How does a small protein hold on to a surface made of an exposed strand, a patch of small nonpolar side chains and a scattering of charges? Backbone groups that give up water need new hydrogen bonds, and the side chains around them have to fit as well. That was the problem posed by this site on a diacylglycerol kinase family protein from Cyanophyceae.

The target sequence, possibly a single domain of that protein, was: MKRSACLIFNPVAGQGDSEQELAQIRAILEPEIDLDIHFTTEEISADQLAHDAVQRGVDAIIASGGDGTLSAAAAAVVGSDIPFGIISRGTANAFATALELIRKVNI

The starting design was a 71-residue minibinder: MRRILVVEQDENGNIIVNSYDEEEYEEEPSEGLVLRIYVPGGEEYLDYYRRLAERIIEKAPSARIIIYLFD

Co-folded model of the target and the binder:
């Protein structure tokens, strides 16, 4: 059974085609983990999404967005013992982050 | 070689930053809350992740932030 991870994704962060960036993230991560993707909106904040993921008991939380998204999501994970990963705009970043997180959760 | 950055606030409110090589670092039991962050990056990213950890501590002052930077 694959480990579960929640990806918190801010679709308006960064430049260009966020749909294409997300598709690359999914292609890298979904073969290795059970990825549950949630988007921030004007009404749904990163800290709320991270808090909900902690309550669901996911094995890892990953965030992709600007500094505000990252710091808000991370603060909600503090104390949960859930590893937290960051994916910036590059797809090589996503692959390396996913492999390291998978190693930590599969102990 | 993986680097580890540990950021936390001391009892006086000062931000304490320590940097380790993975082989030198062994996590100690913590009485406080811990956040483990896993990010790719070399030494050039240390200042960025240190600043991010400080922003997290603004939101969660008792946290110990452990950042595993991998190549």
């Amino acid at each position: 059974m694959k480990r579960s991870a929640c990806l918190i994704f801010n679709p308006v962060a960064g430049q260009g085609d966020s749909e294409q960036e997300l598709a690359q993230i999914r292609a890298i991560l979904e073969p290795e983990i059970d990825l549950d993707i949630h988007f921030t909106t004007e009404e749904i904040s990163a800290d709320q999404l991270a808090h909900d993921a902690v309550q669901r008991g996911v094995d890892a939380i990953i965030a992709s967005g600007g500094d505000g998204t990252l710091s808000a999501a991370a603060a909600a994970v503090v104390g949960s013992d859930i590893p937290f990963g960051i994916i910036s705009r590059g797809t090589a970043n996503a692959f390396a982050t996913a492999l390291e997180l998978i190693r930590k959760v599969n102990i | 070689m993986r680097r580890i950055l540990v950021v936390e606030q001391d009892e006086n409110g000062n931000i304490i930053v320590n940097s380790y090589d993975e082989e030198e670092y062994e996590e100690e039991p913590s009485e406080g809350l811990v956040l483990r962050i896993y990010v790719p990056g070399g030494e050039e990213y240390l200042d960025y992740y240190r600043r991010l950890a400080e922003r997290i501590i603004e939101k969660a002052p008792s946290a110990r932030i452990i950042i595993y930077l991998f190549d």

All structures here were predicted, and every binding outcome was computed from them rather than measured.

At the start, the binder's third strand paired with the backbone of target F84, while its first helix lay against the target helix carrying S71, A74 and A75. Each design was compared with the parent, meaning the best design up to that point.

P40I, in the binder's third strand, left predicted binding about the same. Proline had touched target N93, and isoleucine reached A96 and T97 as well. The wider contact brought no clear benefit, so proline stayed.

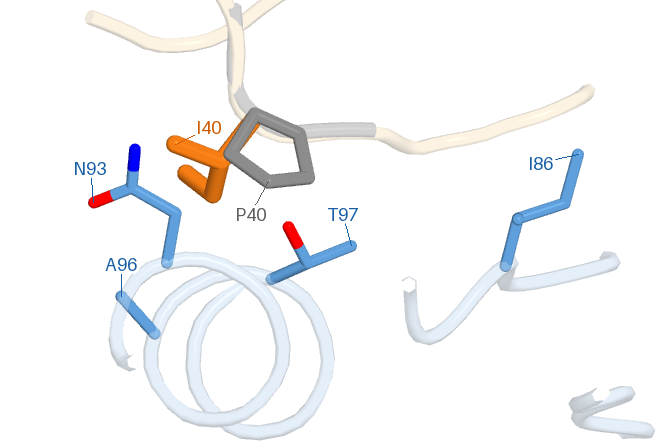
P40I is shown with the old side chain in gray, the new one in orange, and target I86, N93, A96 and T97 in blue. Dashes in these pictures mark polar contacts in a single prediction; the text follows the consensus of the predictions, so the two can differ.

V34P, in the loop leading into that strand, made predicted binding stronger. Valine had formed a backbone hydrogen bond with target G79, whereas proline only grazed S80. Nearby, binder L33 gained contact with target S80 and D81, and binder Y38 gained a backbone hydrogen bond to target I86, although binder R36 lost its salt bridge to D81. Proline restricts the backbone, and it may have set the loop in a shape that favored longer strand pairing. This design became the parent.

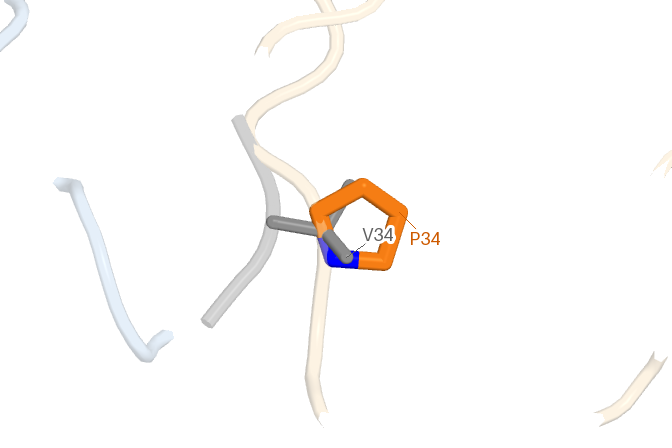
V34P is shown with no target residue close enough to be drawn.

With L35W, predicted affinity was far lower. Leucine had reached from the third strand into a nonpolar patch formed by target A74, V77 and V78. With tryptophan, the binder could not be placed reliably, so it is only an inference that the large ring did not fit.

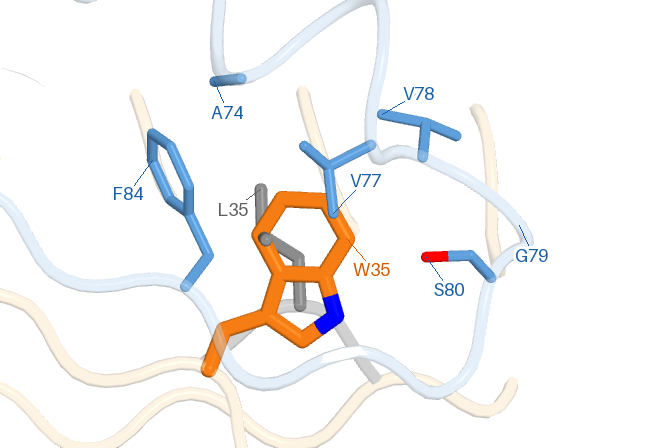
L35W is shown among target A74, V77, V78 and F84.

K59S, in the binder's first helix, was expected to reduce affinity. Lysine had lain across target S71, A72 and A75, while serine only just reached A75. Lysine carries a long hydrocarbon chain beneath its charge, and losing that packing surface probably accounted for the decline.

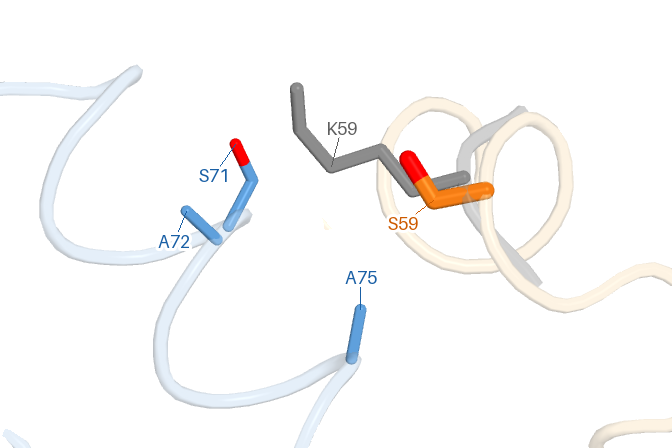
K59S is shown beside target S71, A72 and A75.

A63M, in the loop after that helix, gave much weaker predicted binding. Both alanine and methionine touched target V78, so the contacts alone did not explain it. There may have been little room for a longer side chain.

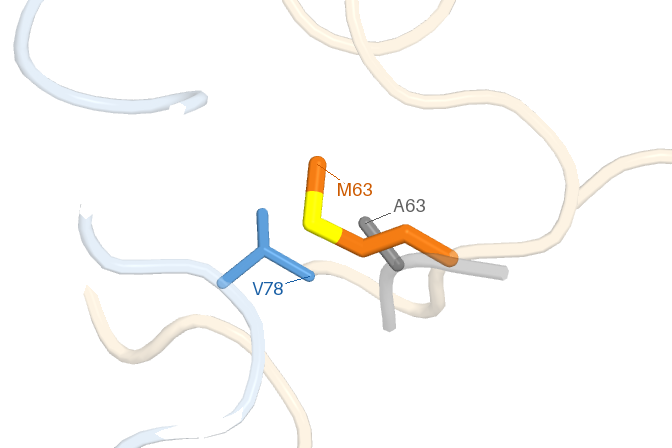
A63M is shown next to target V78.

R36Y lowered predicted affinity. This third-strand position kept its backbone hydrogen bonding to target F84, and the salt bridge to D81 was already absent in the parent. Arginine may have suited the acidic neighborhood better, but no lost contact accounted for the result.

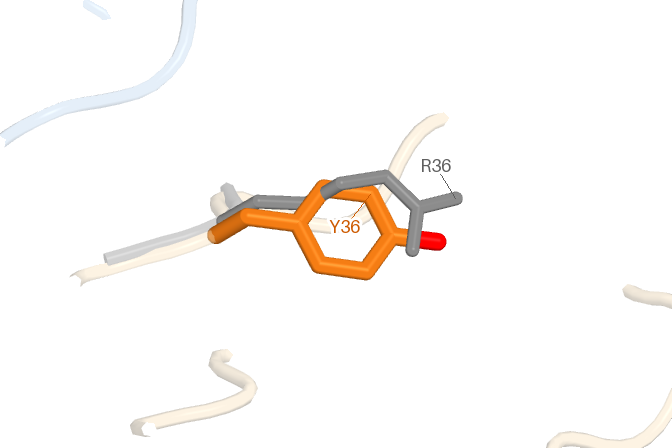
R36Y is shown with no target residue near enough to appear.

R2L+L35N was expected to reduce affinity greatly. In the parent, binder loop residue R2 formed a salt bridge with target E100, and binder L35 sat against target A74, V77 and V78. The double mutant had no dependable modelled position on the target. Removing the charge or putting an amide in a nonpolar patch could each have been costly, and their effects could not be separated.

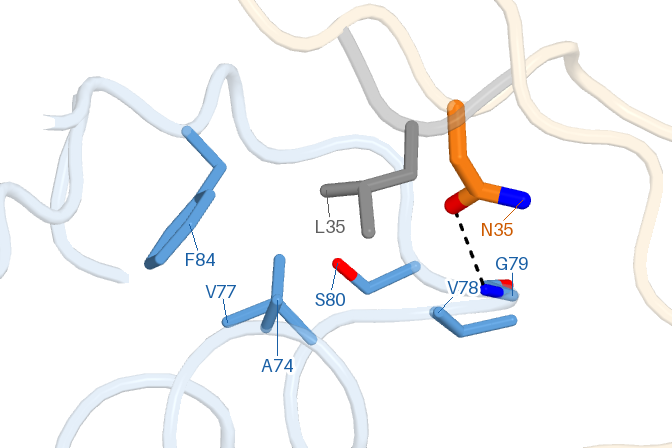
L35N is shown among target A74, V77, V78 and F84.

L35Y also made predicted binding far weaker. Leucine's fit against target A74, V77 and V78 gave way to a complex too uncertain to interpret. Taken with the other designs at this position, the result suggested a preference for an aliphatic side chain of moderate size.

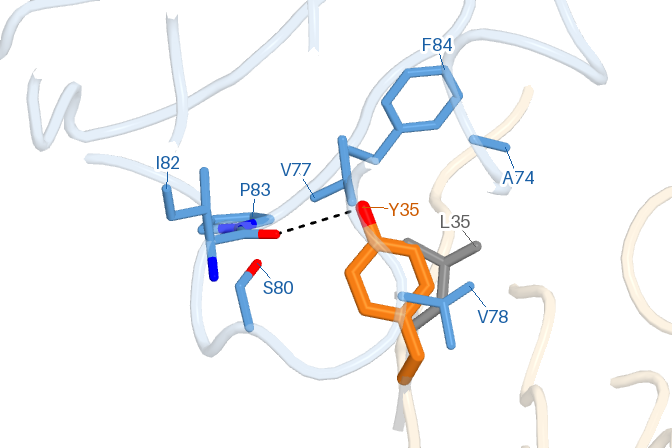
L35Y is shown with target A74, V77, V78, I82 and F84.

After R55N, in the first helix, predicted affinity was essentially unchanged. In this parent, arginine only brushed target D67 and S71, and asparagine kept a faint contact with S71. Binder K59 gained a hydrogen bond to target S71, while binder L33 lost contact with target S80, and binder F70 with target A96 and T97. These changes may have offset one another, and the mutation was not kept.

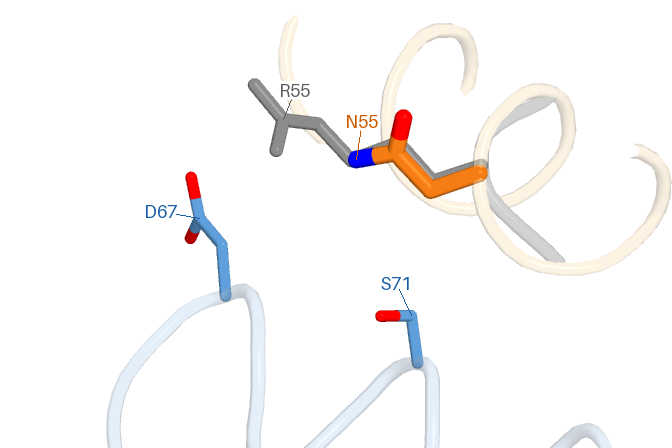
R55N is shown near target D67 and S71.

I56L, one residue along the helix, sharply lowered predicted affinity. Isoleucine had contacted target S71, A74 and A75. Leucine kept only the alanines, and binder K59 lost its hold on target S71 and A72. The two side chains are isomers, so moving the branch point apparently sufficed to disturb the fit between the helices.

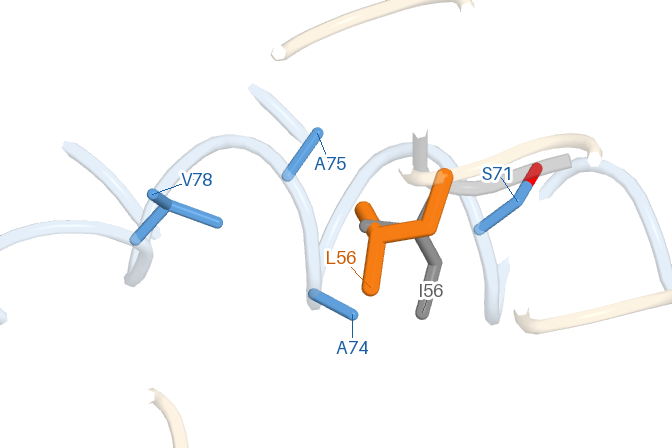
I56L is shown facing target S71, A74, A75 and V78.

V39A, in the third strand, was expected to enhance affinity. Alanine kept valine's contact with target I86, binder P40 now touched I86 too, and binder R36 regained its salt bridge with target D81. The smaller side chain may have let the strand settle more snugly. This design, carrying V34P+V39A, became the parent.

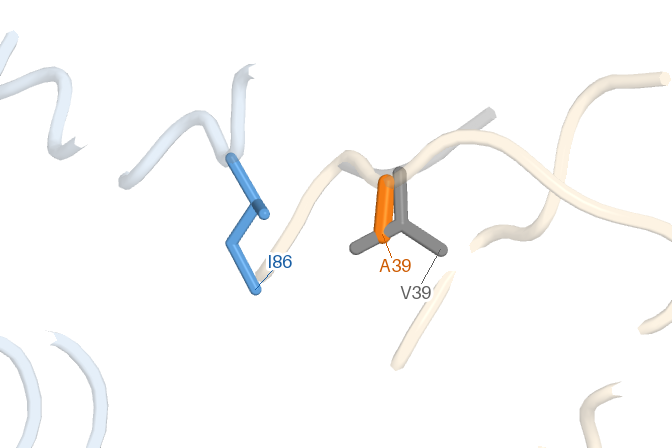
V39A is shown beside target I86.

S62G made no appreciable difference to predicted binding. Neither serine nor glycine at this binder loop position had a persistent contact with the target, and the parent was retained.

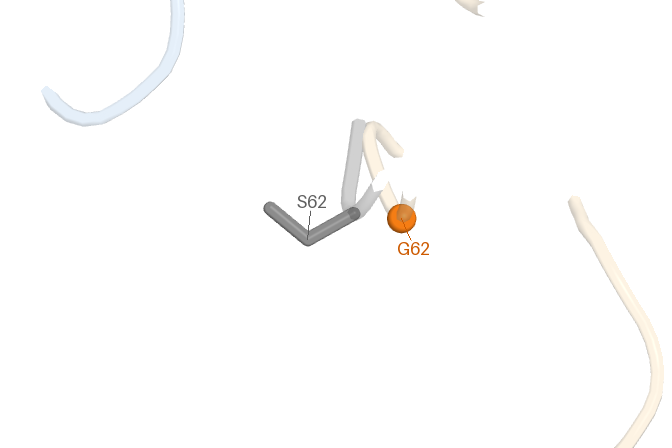
S62G is shown with no target residue within drawing distance.

For N18L+G32I, predicted binding was much weaker. Binder position 18, in the second strand, and position 32, in a loop, had no consistent target contact before or after. Yet the binder shifted on the target, and its R36 lost the salt bridge to target D81. The effect seemed indirect, and this design alone could not assign it to either mutation.

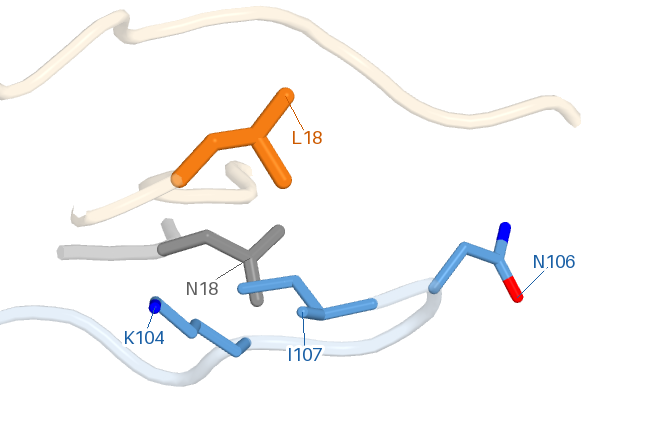
N18L is shown with the old binder laid onto the new pose, near target K104, N106 and I107.

Y38E, in the third strand, gave lower predicted affinity. The backbone hydrogen bonds to target F84 and I86 survived, but tyrosine's packing against target P83 and K104 was replaced by contact with L101. Binder A60 also gained contact with target A75. The aromatic ring probably covered this surface better than a charged glutamate could, even with a lysine nearby.

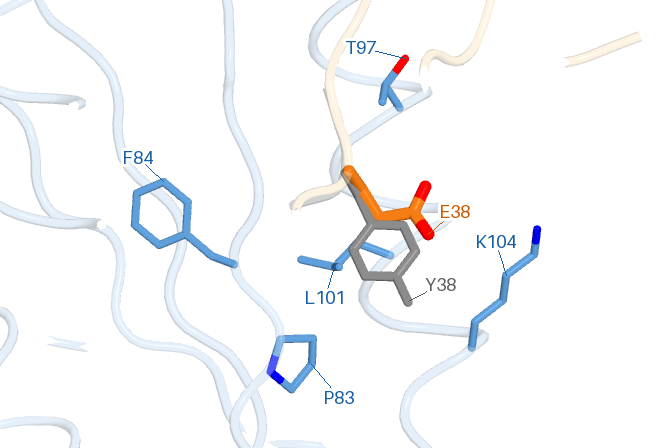
Y38E is shown with target P83, F84, T97, L101 and K104.

G32I+S62G gave higher predicted affinity. Neither binder loop position engaged the target consistently before or after, but binder A60 gained contact with target A75, perhaps through a change in loop shape. Since S62G alone had been neutral, G32I appeared to contribute, either by itself or together with the glycine. That also cast suspicion on N18L in the earlier pair, although G32I was never tried alone. Both G32I and S62G were carried into the new parent.

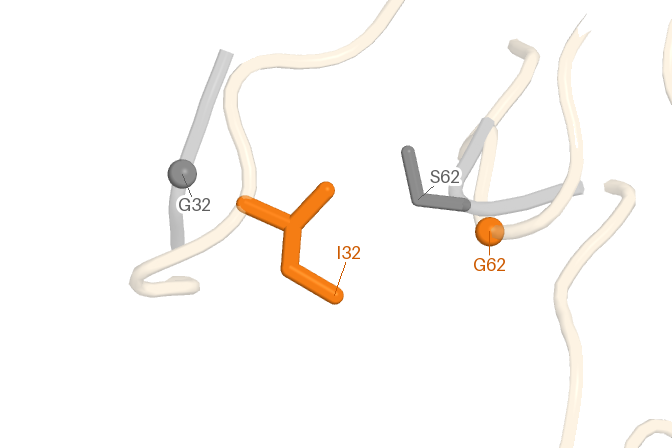
G32I+S62G is shown with no target residue close enough to be drawn.

With I56E, predicted binding was far weaker. Glutamate still touched target A74 and A75, and it replaced isoleucine's packing against S71 with a hydrogen bond. Binder Y49 gained contact with target I86, but binder L33, R55 and K59 lost their packing against target S80, D67 and S71, respectively. The hydrogen bond probably could not repay the cost of a poorer fit and a partly buried charge.

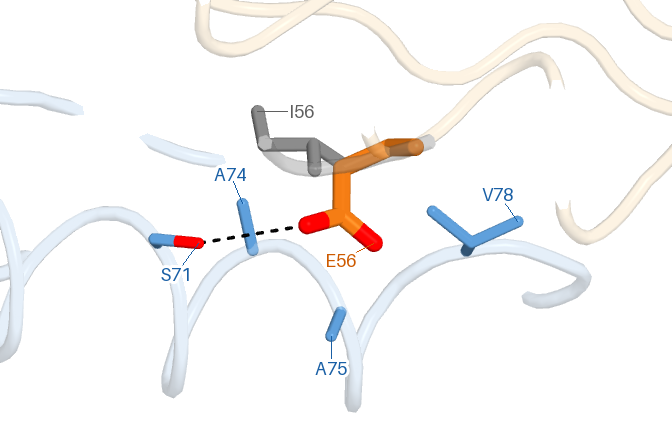
I56E is shown facing target S71, A74, A75 and V78.

The best design overall carried G32I+V34P+V39A+S62G. Its predicted binding was far stronger than that of the starting design, and its interface was modelled with confidence.

Its sequence was: MRRILVVEQDENGNIIVNSYDEEEYEEEPSEILPLRIYAPGGEEYLDYYRRLAERIIEKAPGARIIIYLFD

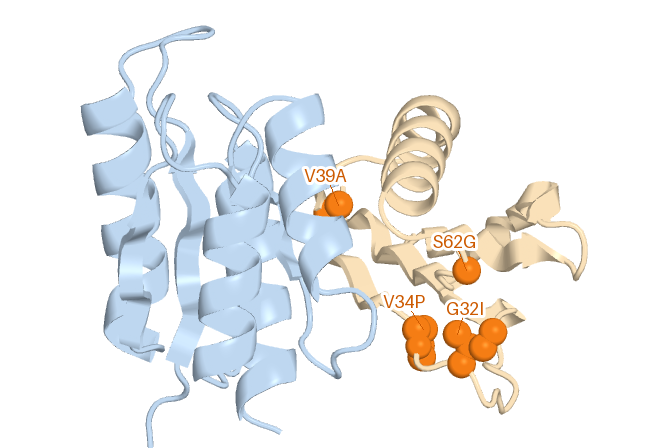
The whole final complex is shown with the target in pale blue, the binder in pale orange and the side chains that differ from the start as orange spheres.

What, then, did this target want? The predictions favored a binder strand whose positions 36 and 38 paired with the backbone of target F84 and I86. Along that strand, they favored leucine at 35 against target A74, V77 and V78, arginine at 36, an aromatic ring at 38 across target P83, L101 and K104, and a small alanine at 39. On the binder helix, they favored beta-branched I56 and long K59 against the target surface around S71 and A75. In the loops, they favored proline at 34, alanine at 63 and the combination of I32 with G62. Binder R2 and Y48 supplied polar contacts to target E100 and D67, though neither was tested alone, while positions 40 and 55 tolerated the replacements tried.

The changes to avoid, by these predictions, were large rings and probably polar groups at binder position 35, altered branching or charge at 56, tyrosine at 36, glutamate at 38, a short side chain at 59 and a long one at 63.